# Edits to a two-helix minibinder against an NADPH-dependent FMN reductase

The starting design was a 64-residue minibinder whose two helices lay against a largely helical surface of an NADPH-dependent FMN reductase from Burkholderiales. All structures and outcomes described here were computed from models of the interface, and none was measured.

Target sequence: MPIVFISGSPQARSRSNALLDVVRNHVVAHGATVEDVRARELPPDSLLNLEFDAPPVKAALGRVERANAVVIATPIYKASYTGLLKSFLDLLPQDGLKDKVVLPIATGGSPAHLLAIDYAIKPVLTALGARWIVGSVYASDAQIAKRDDGGYQPDAEIAARLAEASSLLLEAIEWPRARRERAAGLALELAA

Starting binder sequence: SFMSEEEHNQLLKTYQEASDALDRYQMRAMRDGDPEAVEKARELRRLIAQILDILLRYLEEKAQ

The predicted pose of the binder on its target:
């Protein structure tokens, strides 16, 4: 069962995509099968008009449906995830993240933007049926240096947090479904 | 404001560290069936909730 990587960035080269790529590379190096959804590459009319049957949208929704785990990365704009990401998430079925391990990643211009994970991102994930959300990583723009080649590189602290989150994700997807369901139940109890 | 920007930034760091620790204890609880890890996870969740309340109050004051 693959891990699907969802990018909510409007830019191909972005800090949030660089963090997404660190996790993606880690899990591939450990033998996981991966799929990608880049919301910016989906037809804007289809996203905004809820065209579930448009071929590129249908293909992207299929990647999420088949996945055991979902890694989502977004910059924080206006204290929240991007409208682009939300337009894709709105196309998922009511329980589209049920039985999946979810890893949210966010980047932003200030330290306080980390709160968007708890107050904006996780409520949407929970509404989509996510019960096991692991290893949330927020990085400020200052922690992600722009490279001379135009790419981005996280500092050592963020790289270590991404590696740990990736390892937790890999362990979680290898557990039997019953064990994952118990872990999701515990996470829900602790969230109460 | 009831705390400085520097104090708020330090509290954000503490929140992040507590959240990372919660994930580790939650994983131990599920992996090993360890009741002490369950109890540590509950303590961390309560601490995180208190920290979030304080952090949010700071942001509400700054928005005024």
């Amino acid at each position: 069962m693959p891990i699907v990587f969802i990018s909510g960035s409007p830019q191909a080269r972005s800090r949030s995509n660089a963090l997404l790529d660190v996790v993606r590379n880690h899990v591939v190096a450990h033998g996981a099968t991966v799929e990608d959804v880049r919301a910016r590459e989906l037809p804007p009319d289809s996203l905004l008009n809820l065209e579930f049957d448009a071929p590129p949208v249908k293909a992207a929704l299929g990647r999420v449906e088949r996945a055991n785990a979902v890694v989502i990365a977004t910059p924080i704009y206006k204290a929240s995830y991007t409208g682009l990401l939300k337009s894709f998430l709105d196309l998922l079925p009511q329980d589209g993240l049920k039985d999946k391990v979810v890893l949210p990643i966010a980047t932003g211009g200030s330290p306080a933007h980390l709160l968007a994970i708890d107050y904006a991102i996780k409520p949407v994930l929970t509404a989509l049926g996510a019960r096991w959300i692991v290893g949330s990583v927020y990085a400020s723009d200052a922690q992600i240096a722009k490279r001379d080649d135009g790419g981005y590189q996280p500092d050592a602290e963020i790289a270590a947090r991404l590696a740990e989150a990736s390892s937790l994700l890999l362990e979680a997807i290898e557990w039997p479904r019953a064990r994952r369901e118990r872990a999701a139940g515990l996470a829900l109890e602790l969230a109460a | 404001s009831f705390m400085s920007e520097e104090e708020h930034n330090q509290l954000l760091k503490t929140y992040q560290e507590a959240s990372d620790a919660l994930d580790r204890y939650q994983m131990r609880a599920m992996r090993d069936g360890d009741p002490e890890a369950v109890e540590k996870a509950r303590e961390l969740r309560r601490l995180i909730a208190q920290i979030l309340d304080i952090l949010l109050r700071y942001l509400e004051e700054k928005a005024q």

Residues numbered up to 64 below belong to the binder, and those with higher numbers to the target. At one end of the interface, binder Leu12, Tyr15, Leu55, Leu56 and Leu59 covered a target patch running from Pro111 to Tyr119, with Tyr15 hydrogen-bonded to Asp118. In the middle, binder Asp20 formed a salt bridge with target Arg161, and Asp23 bonded to the backbone of Gly135. At the other end, binder Met27, Met30 and Arg31 gathered around target Trp175, while Arg42 and Arg45 met Leu190.

Variant 1. Glutamine 26, which rested against target Ala187, was changed to asparagine. The variant ranked level with the starting design, which remained the running best. Asn26 only grazed Leu190, and binder Met30 traded a contact with Arg182 for one with Trp132. The length of this amide side chain apparently mattered little.

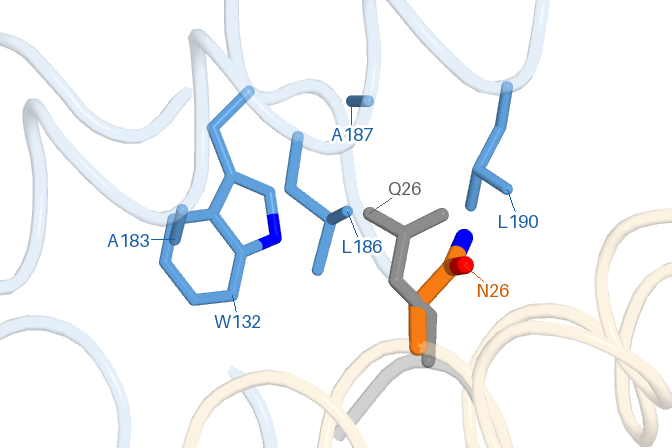
Glutamine 26 to asparagine near target Ala187 and Leu190, with the old side chain in gray, the new one in orange and target residues in blue. The close-ups each come from a single predicted structure, whose polar contacts are dashed; the discussion ignores those that don't recur across predictions.

Variant 2. Arginine 24 was changed to glycine and arginine 45 to leucine. Arg24 had only brushed target Glu164, whereas Arg45 lay along Leu190 and Ala191 and hydrogen-bonded to the Leu190 backbone. The predicted effect was negative, and the edits were dropped. The model could not place this binder reliably. Leucine cannot make the side-chain hydrogen bond and glycine tends to destabilize helices, so either edit could have been responsible.

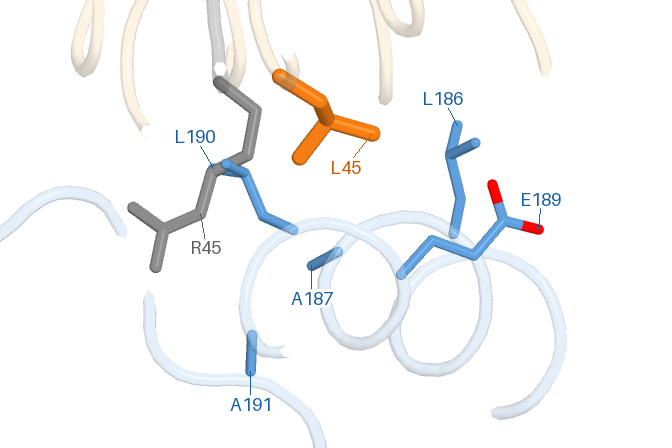
Arginine 45 to leucine, with target Leu186, Glu189, Leu190 and Ala191.

Variant 3. Arginine 45, the partner of target Leu190, was changed to phenylalanine, and leucine 52, at the fringe of Leu115, Asp118 and Tyr119, to valine. This variant ranked lower than the running best and was set aside. Its position on the target was uncertain. Phenylalanine also lacks a side-chain hydrogen-bond donor, while valine is shorter than leucine and less suited to a helix, but their effects could not be separated.

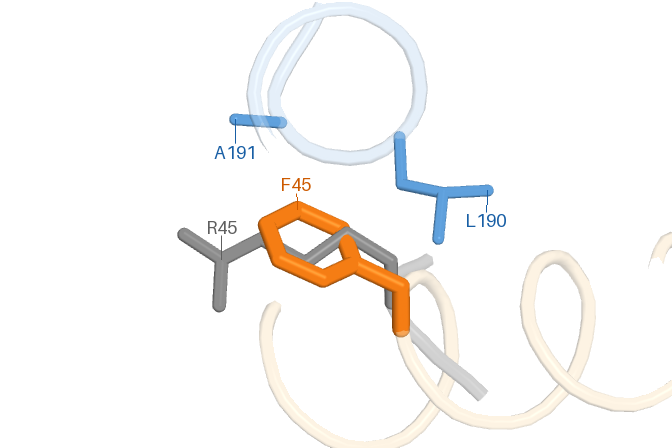
Arginine 45 to phenylalanine beside target Leu190 and Ala191.

Variant 4. Methionine 27 was changed to phenylalanine and leucine 52 to methionine. Met27 had occupied a pocket lined by target Trp132, Leu168, Glu171, Ala172 and Trp175, and Leu52 had made only glancing contacts near Leu115. The result was a far better predicted binder and became the running best. Phe27 gave up Ala172 but reached Val134, and Met52 settled against Leu115, as did binder Tyr15. Asp23 stayed against Gly135 without its hydrogen bond. A rigid ring plausibly filled the tryptophan-lined pocket better, and flexible methionine may have extended the hydrophobic cover of Leu115, although the gain belonged to the pair.

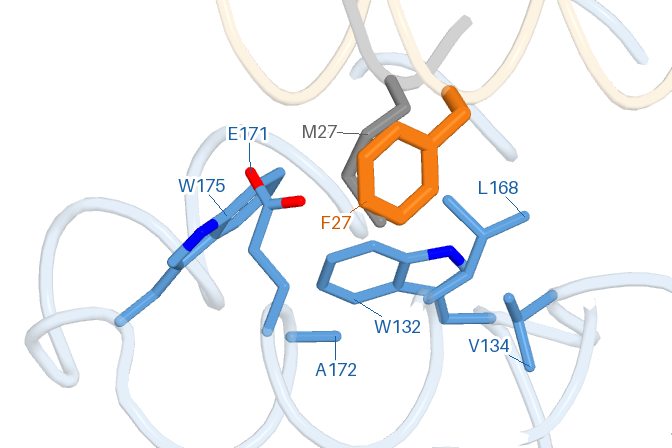
Methionine 27 to phenylalanine among target Trp132, Val134, Leu168, Glu171 and Trp175.

Variant 5. Arginine 31 was changed to histidine and arginine 42 to valine. Arg31 had lain against target Trp175, with a backbone hydrogen bond to Arg179, and Arg42 now only skimmed Glu189 and Leu190. By the model, the variant was much less likely to bind, and it was not kept. No dependable arrangement of the complex emerged. Losing the long, charged side chain over the tryptophan ring may have been costly, though Val42 could also have contributed.

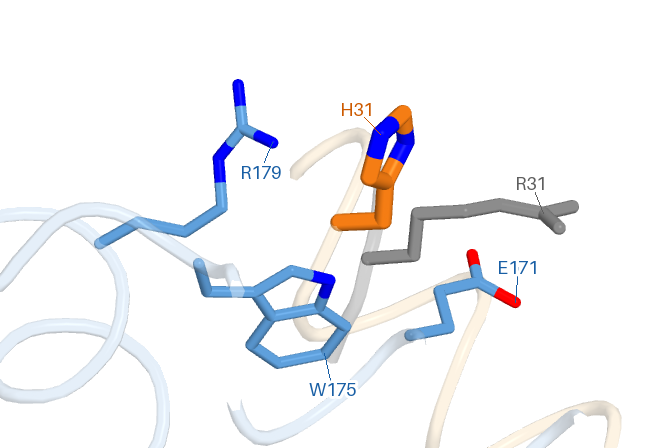
Arginine 31 to histidine, with target Glu171, Trp175 and Arg179.

Variant 6. Arginine 45, still bonded to the backbone of target Leu190, was changed on its own to methionine. The edit was computed to be strongly unfavorable and was discarded. Met45 preserved the contacts with Leu190 and Ala191 but not the hydrogen bond. Elsewhere, binder Phe27 lost Val134 and Met52 gained Asp118. Because methionine retains much of arginine's length, the result suggested that the charged, hydrogen-bonding tip was important, consistent with variants 2 and 3.

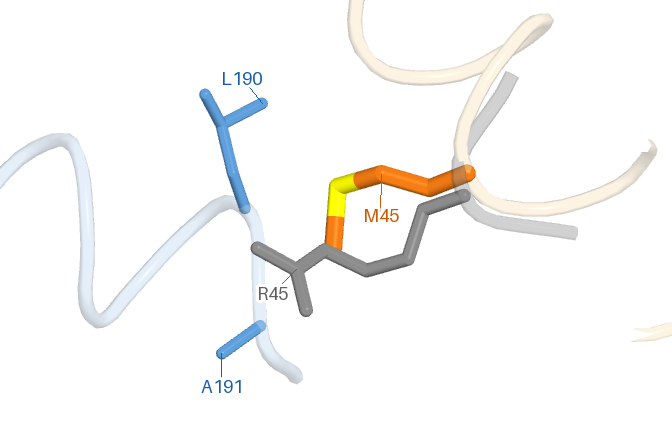
Arginine 45 to methionine next to target Leu190 and Ala191.

Variant 7. Aspartate 20, which formed the salt bridge with target Arg161, was changed to glycine, and phenylalanine 27, in the pocket by Trp132, to leucine. The variant ranked far lower, leaving the running best in place. Gly20 made no lasting contact, and Leu27 retained Glu171 and Trp175 while losing Trp132, Val134 and Leu168. The return of the hydrogen bond from binder Asp23 to Gly135 did not compensate. An underfilled pocket and a missing charge pair were both likely causes.

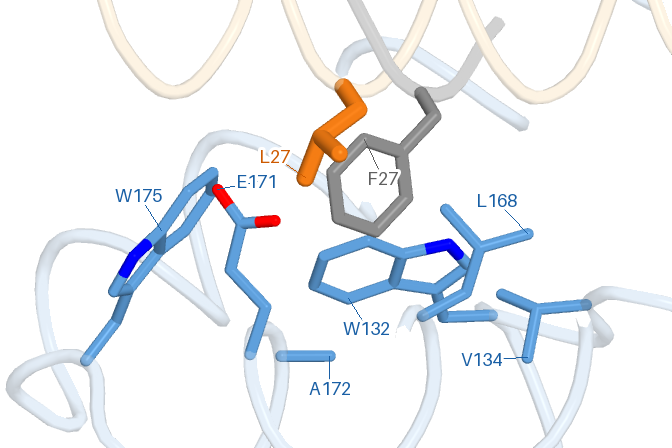
Phenylalanine 27 to leucine, with target Trp132, Val134, Leu168, Glu171 and Trp175.

Variant 8. Leucine 12 was changed to tyrosine and leucine 56 to lysine. Leu12 had nestled among target Pro111, Ala112, Leu114 and Leu115, and Leu56 had leaned on Tyr119. This gave a poorer predicted binder, and neither edit was retained. Tyr12 no longer met Leu114, and Lys56 only brushed Leu115 and Tyr119. Both edits brought polar groups to a mostly hydrophobic patch, which probably loosened the fit.

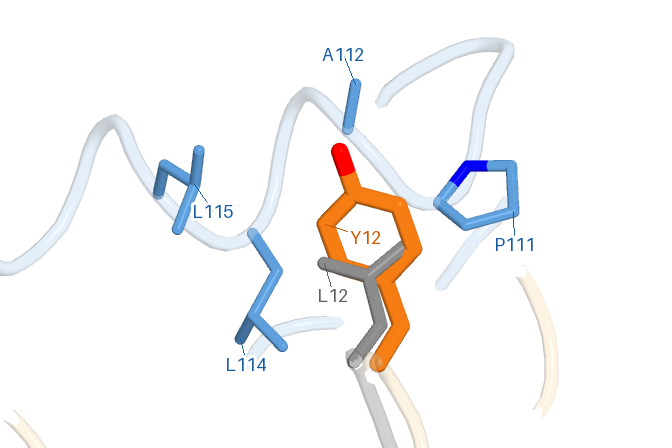
Leucine 12 to tyrosine among target Pro111, Ala112, Leu114 and Leu115.

Variant 9. Histidine 8, in marginal contact with target Ala112, was changed to phenylalanine, and lysine 62, which had no regular target partner, to glutamate. The predicted effect was positive, and this variant became the running best. Phe8 sat firmly against Ala112, while Glu62 remained clear of the target. The nonpolar ring may have enlarged the hydrophobic interface, although an indirect effect of the charge reversal could not be excluded.

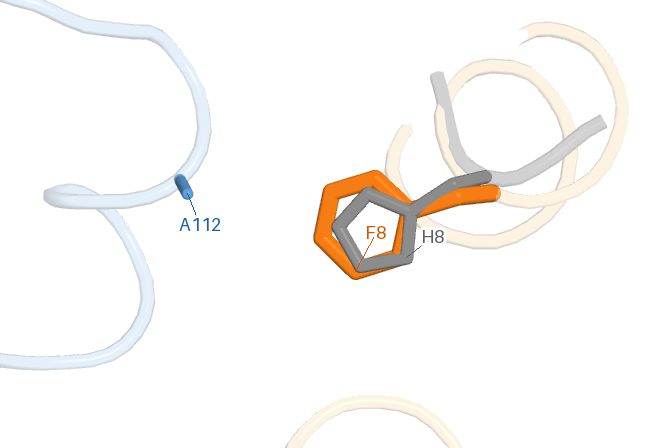
Histidine 8 to phenylalanine beside target Ala112.

Variant 10. Aspartate 23, which lay against target Gly135, was changed to asparagine. The computed effect was neutral, so aspartate stayed. Asn23 kept the contact and added a hydrogen bond to the Gly135 backbone. The site seemed to accept either small polar residue, and the extra bond brought no evident benefit.

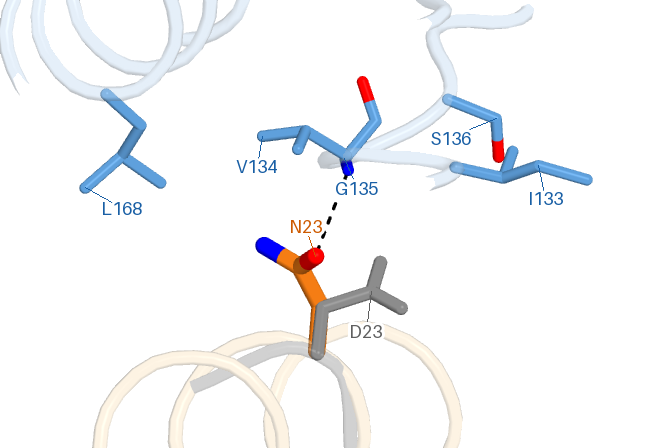
Aspartate 23 to asparagine alongside target Val134, Gly135 and Ser136.

Variant 11. Alanine 29, which just reached target Leu186, was changed to arginine. By the model, this made binding less likely, and the edit was dropped. Arg29 met Ala187 and binder Met52 gained Tyr119, but Met30 lost Trp175 and Arg45 lost its hydrogen bond to Leu190. The bulkier residue apparently disturbed neighboring interactions worth more than those it added.

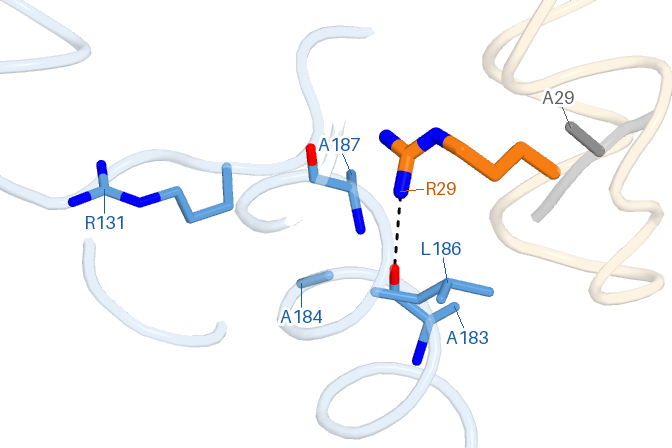
Alanine 29 to arginine near target Ala183, Leu186 and Ala187.

Variant 12. Tyrosine 15 was changed to methionine and methionine 52 back to leucine. Tyr15 had covered target Leu114 and Leu115 and hydrogen-bonded to Asp118, and Met52 had also touched Leu115. The pair was computed to be highly unfavorable and was not carried forward. The binder's placement became too uncertain to assign contacts. Leu52 had been compatible with the starting interface, which cast suspicion on the loss of the tyrosine ring and hydroxyl without isolating it.

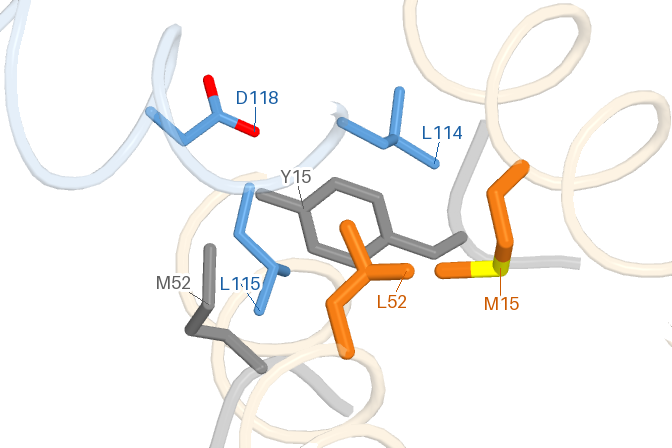
Tyrosine 15 to methionine and methionine 52 to leucine, with target Leu114, Leu115 and Asp118.

Variant 13. Leucine 12, in contact with target Pro111, Leu114 and Leu115, was changed to phenylalanine, and valine 38, in contact with Leu186 and Leu190, to alanine. A much poorer predicted binder resulted, and the running best stood. Phe12 lost Leu115, Ala38 scarcely reached either of its leucines, and binder Phe8 and Asp23 came away from Ala112 and Gly135. Excess bulk at one end and too little at the other may both have harmed the fit.

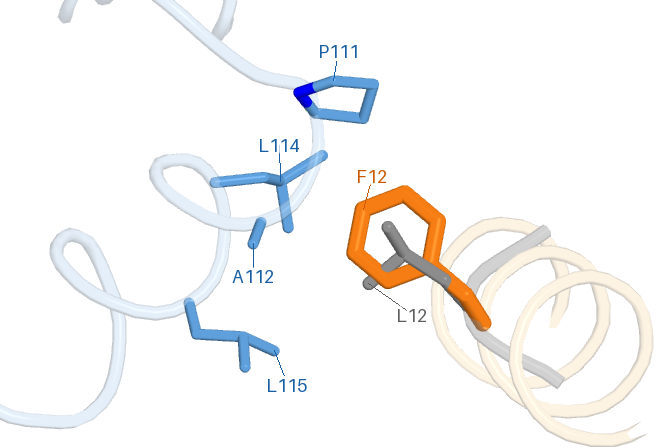
Leucine 12 to phenylalanine, with target Pro111, Ala112, Leu114 and Leu115.

Variant 14. Isoleucine 48, which made no persistent contact with the target, was changed to leucine. The variant ranked higher and took over as the running best. Leu48 did not engage the target either, but binder Met52, one helical turn away, gained Tyr119. The effect was presumably indirect, arising from leucine's stronger helix preference or from altered packing within the binder.

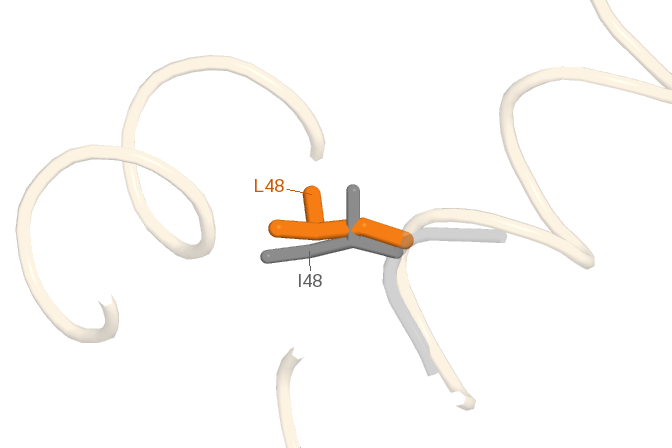
Isoleucine 48 to leucine, with no target residue near enough to be drawn.

Variant 15. Leucine 12, seated in the target patch around Leu114, was changed to histidine, and arginine 42, at the edge of Glu189 and Leu190, to methionine. The predicted effect was strongly negative, and both edits were discarded. The model did not settle on a bound position. A polar ring was probably a poor match for the hydrophobic patch, though the loss of charge at position 42 may also have counted.

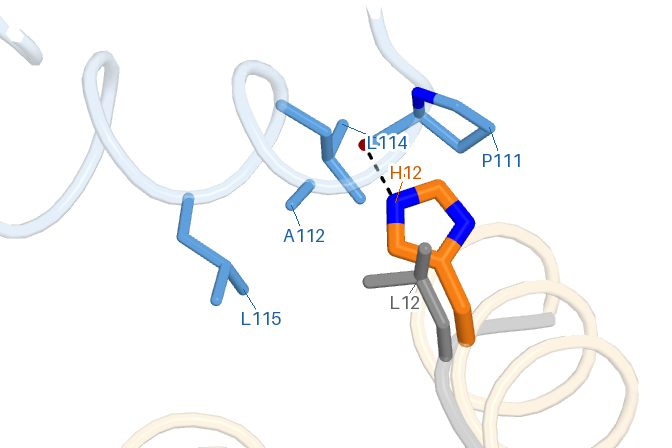
Leucine 12 to histidine among target Pro111, Ala112, Leu114 and Leu115.

Variant 16. Arginine 42, loosely associated with target Glu189 and Leu190, was changed to phenylalanine, and leucine 59, which rested on Ala112, to tyrosine. The variant ranked far below the running best and was not kept. Phe42 made fuller contact with Glu189 and Leu190, and Tyr59 retained Ala112, but binder Phe27 lost Val134 and Met52 lost Tyr119. One or both rings may have shifted the binder enough to weaken its packing elsewhere.

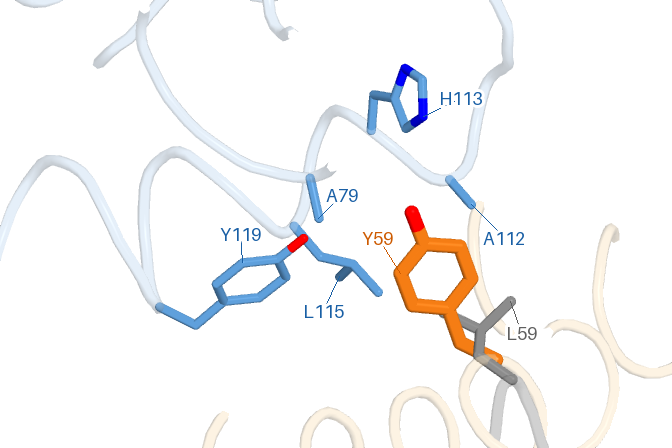
Leucine 59 to tyrosine near target Ala112, His113, Leu115 and Tyr119.

Variant 17. Arginine 46, which had no consistent partner on the target, was changed to glutamine. The ranking was essentially unchanged, and arginine was retained. Gln46 also stayed off the target, which probably explained why this position tolerated a loss of charge when its neighbor Arg45 did not.

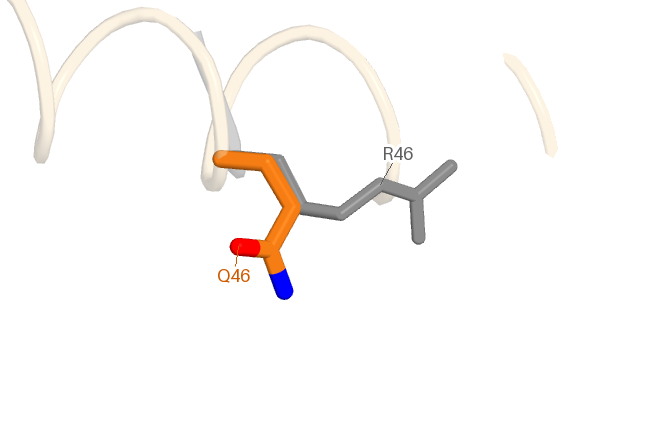
Arginine 46 to glutamine, with no target residue close enough to appear.

Variant 18. Leucine 12, in the patch from target Pro111 to Leu115, was changed to tyrosine, and arginine 31, against Trp175, to glutamine. The model rated this variant far less likely to bind, and it was set aside. No trustworthy structure of the complex was obtained. Both positions had been edited in earlier unfavorable pairs, and disturbing the two ends of the interface together may have compounded the cost.

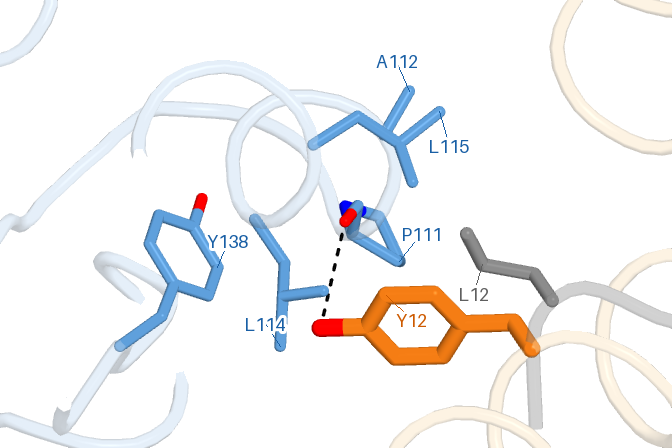
Leucine 12 to tyrosine, with target Pro111, Ala112, Leu114, Leu115 and Tyr138.

The best design overall was variant 14, which ranked far higher than the start and had a confidently predicted interface. It carried histidine 8 to phenylalanine, methionine 27 to phenylalanine, isoleucine 48 to leucine, leucine 52 to methionine and lysine 62 to glutamate.

Final binder sequence: SFMSEEEFNQLLKTYQEASDALDRYQFRAMRDGDPEAVEKARELRRLLAQIMDILLRYLEEEAQ

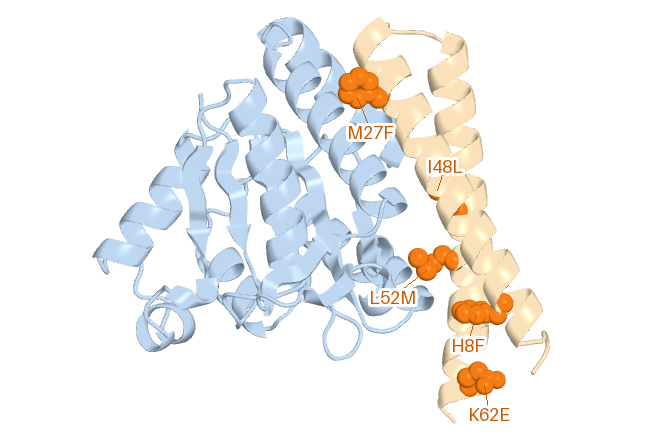
The whole final complex, with the target in pale blue, the binder in pale orange and the side chains that differ from the start as orange spheres.

For this target, the predictions favored two well-fitted hydrophobic regions supported by a few polar contacts. Around target Trp132 and Trp175, they favored an aromatic ring at binder position 27, flanked by Met30 and Arg31, with Val38 against nearby Leu186. Over target Pro111 to Tyr119, they favored leucines at 12, 56 and 59, phenylalanine at 8 and methionine at 52, with the indirect support of Leu48. The polar contacts to preserve were Tyr15 with target Asp118, Asp20 with Arg161 and Arg45 with the Leu190 backbone. Of these, only Arg45 was tested alone, and most of the other preferences also rested on paired edits.

The predictions disfavored nonpolar replacements for Arg45 and a bulky arginine at 29. Variants with a ring at 12, a shorter residue at 31 or a nonpolar residue at 42 also ranked lower, always alongside a second edit, whereas positions 23, 26 and 46 tolerated conservative polar changes. A new contact was not in itself enough to improve predicted binding, particularly when established contacts were lost in exchange.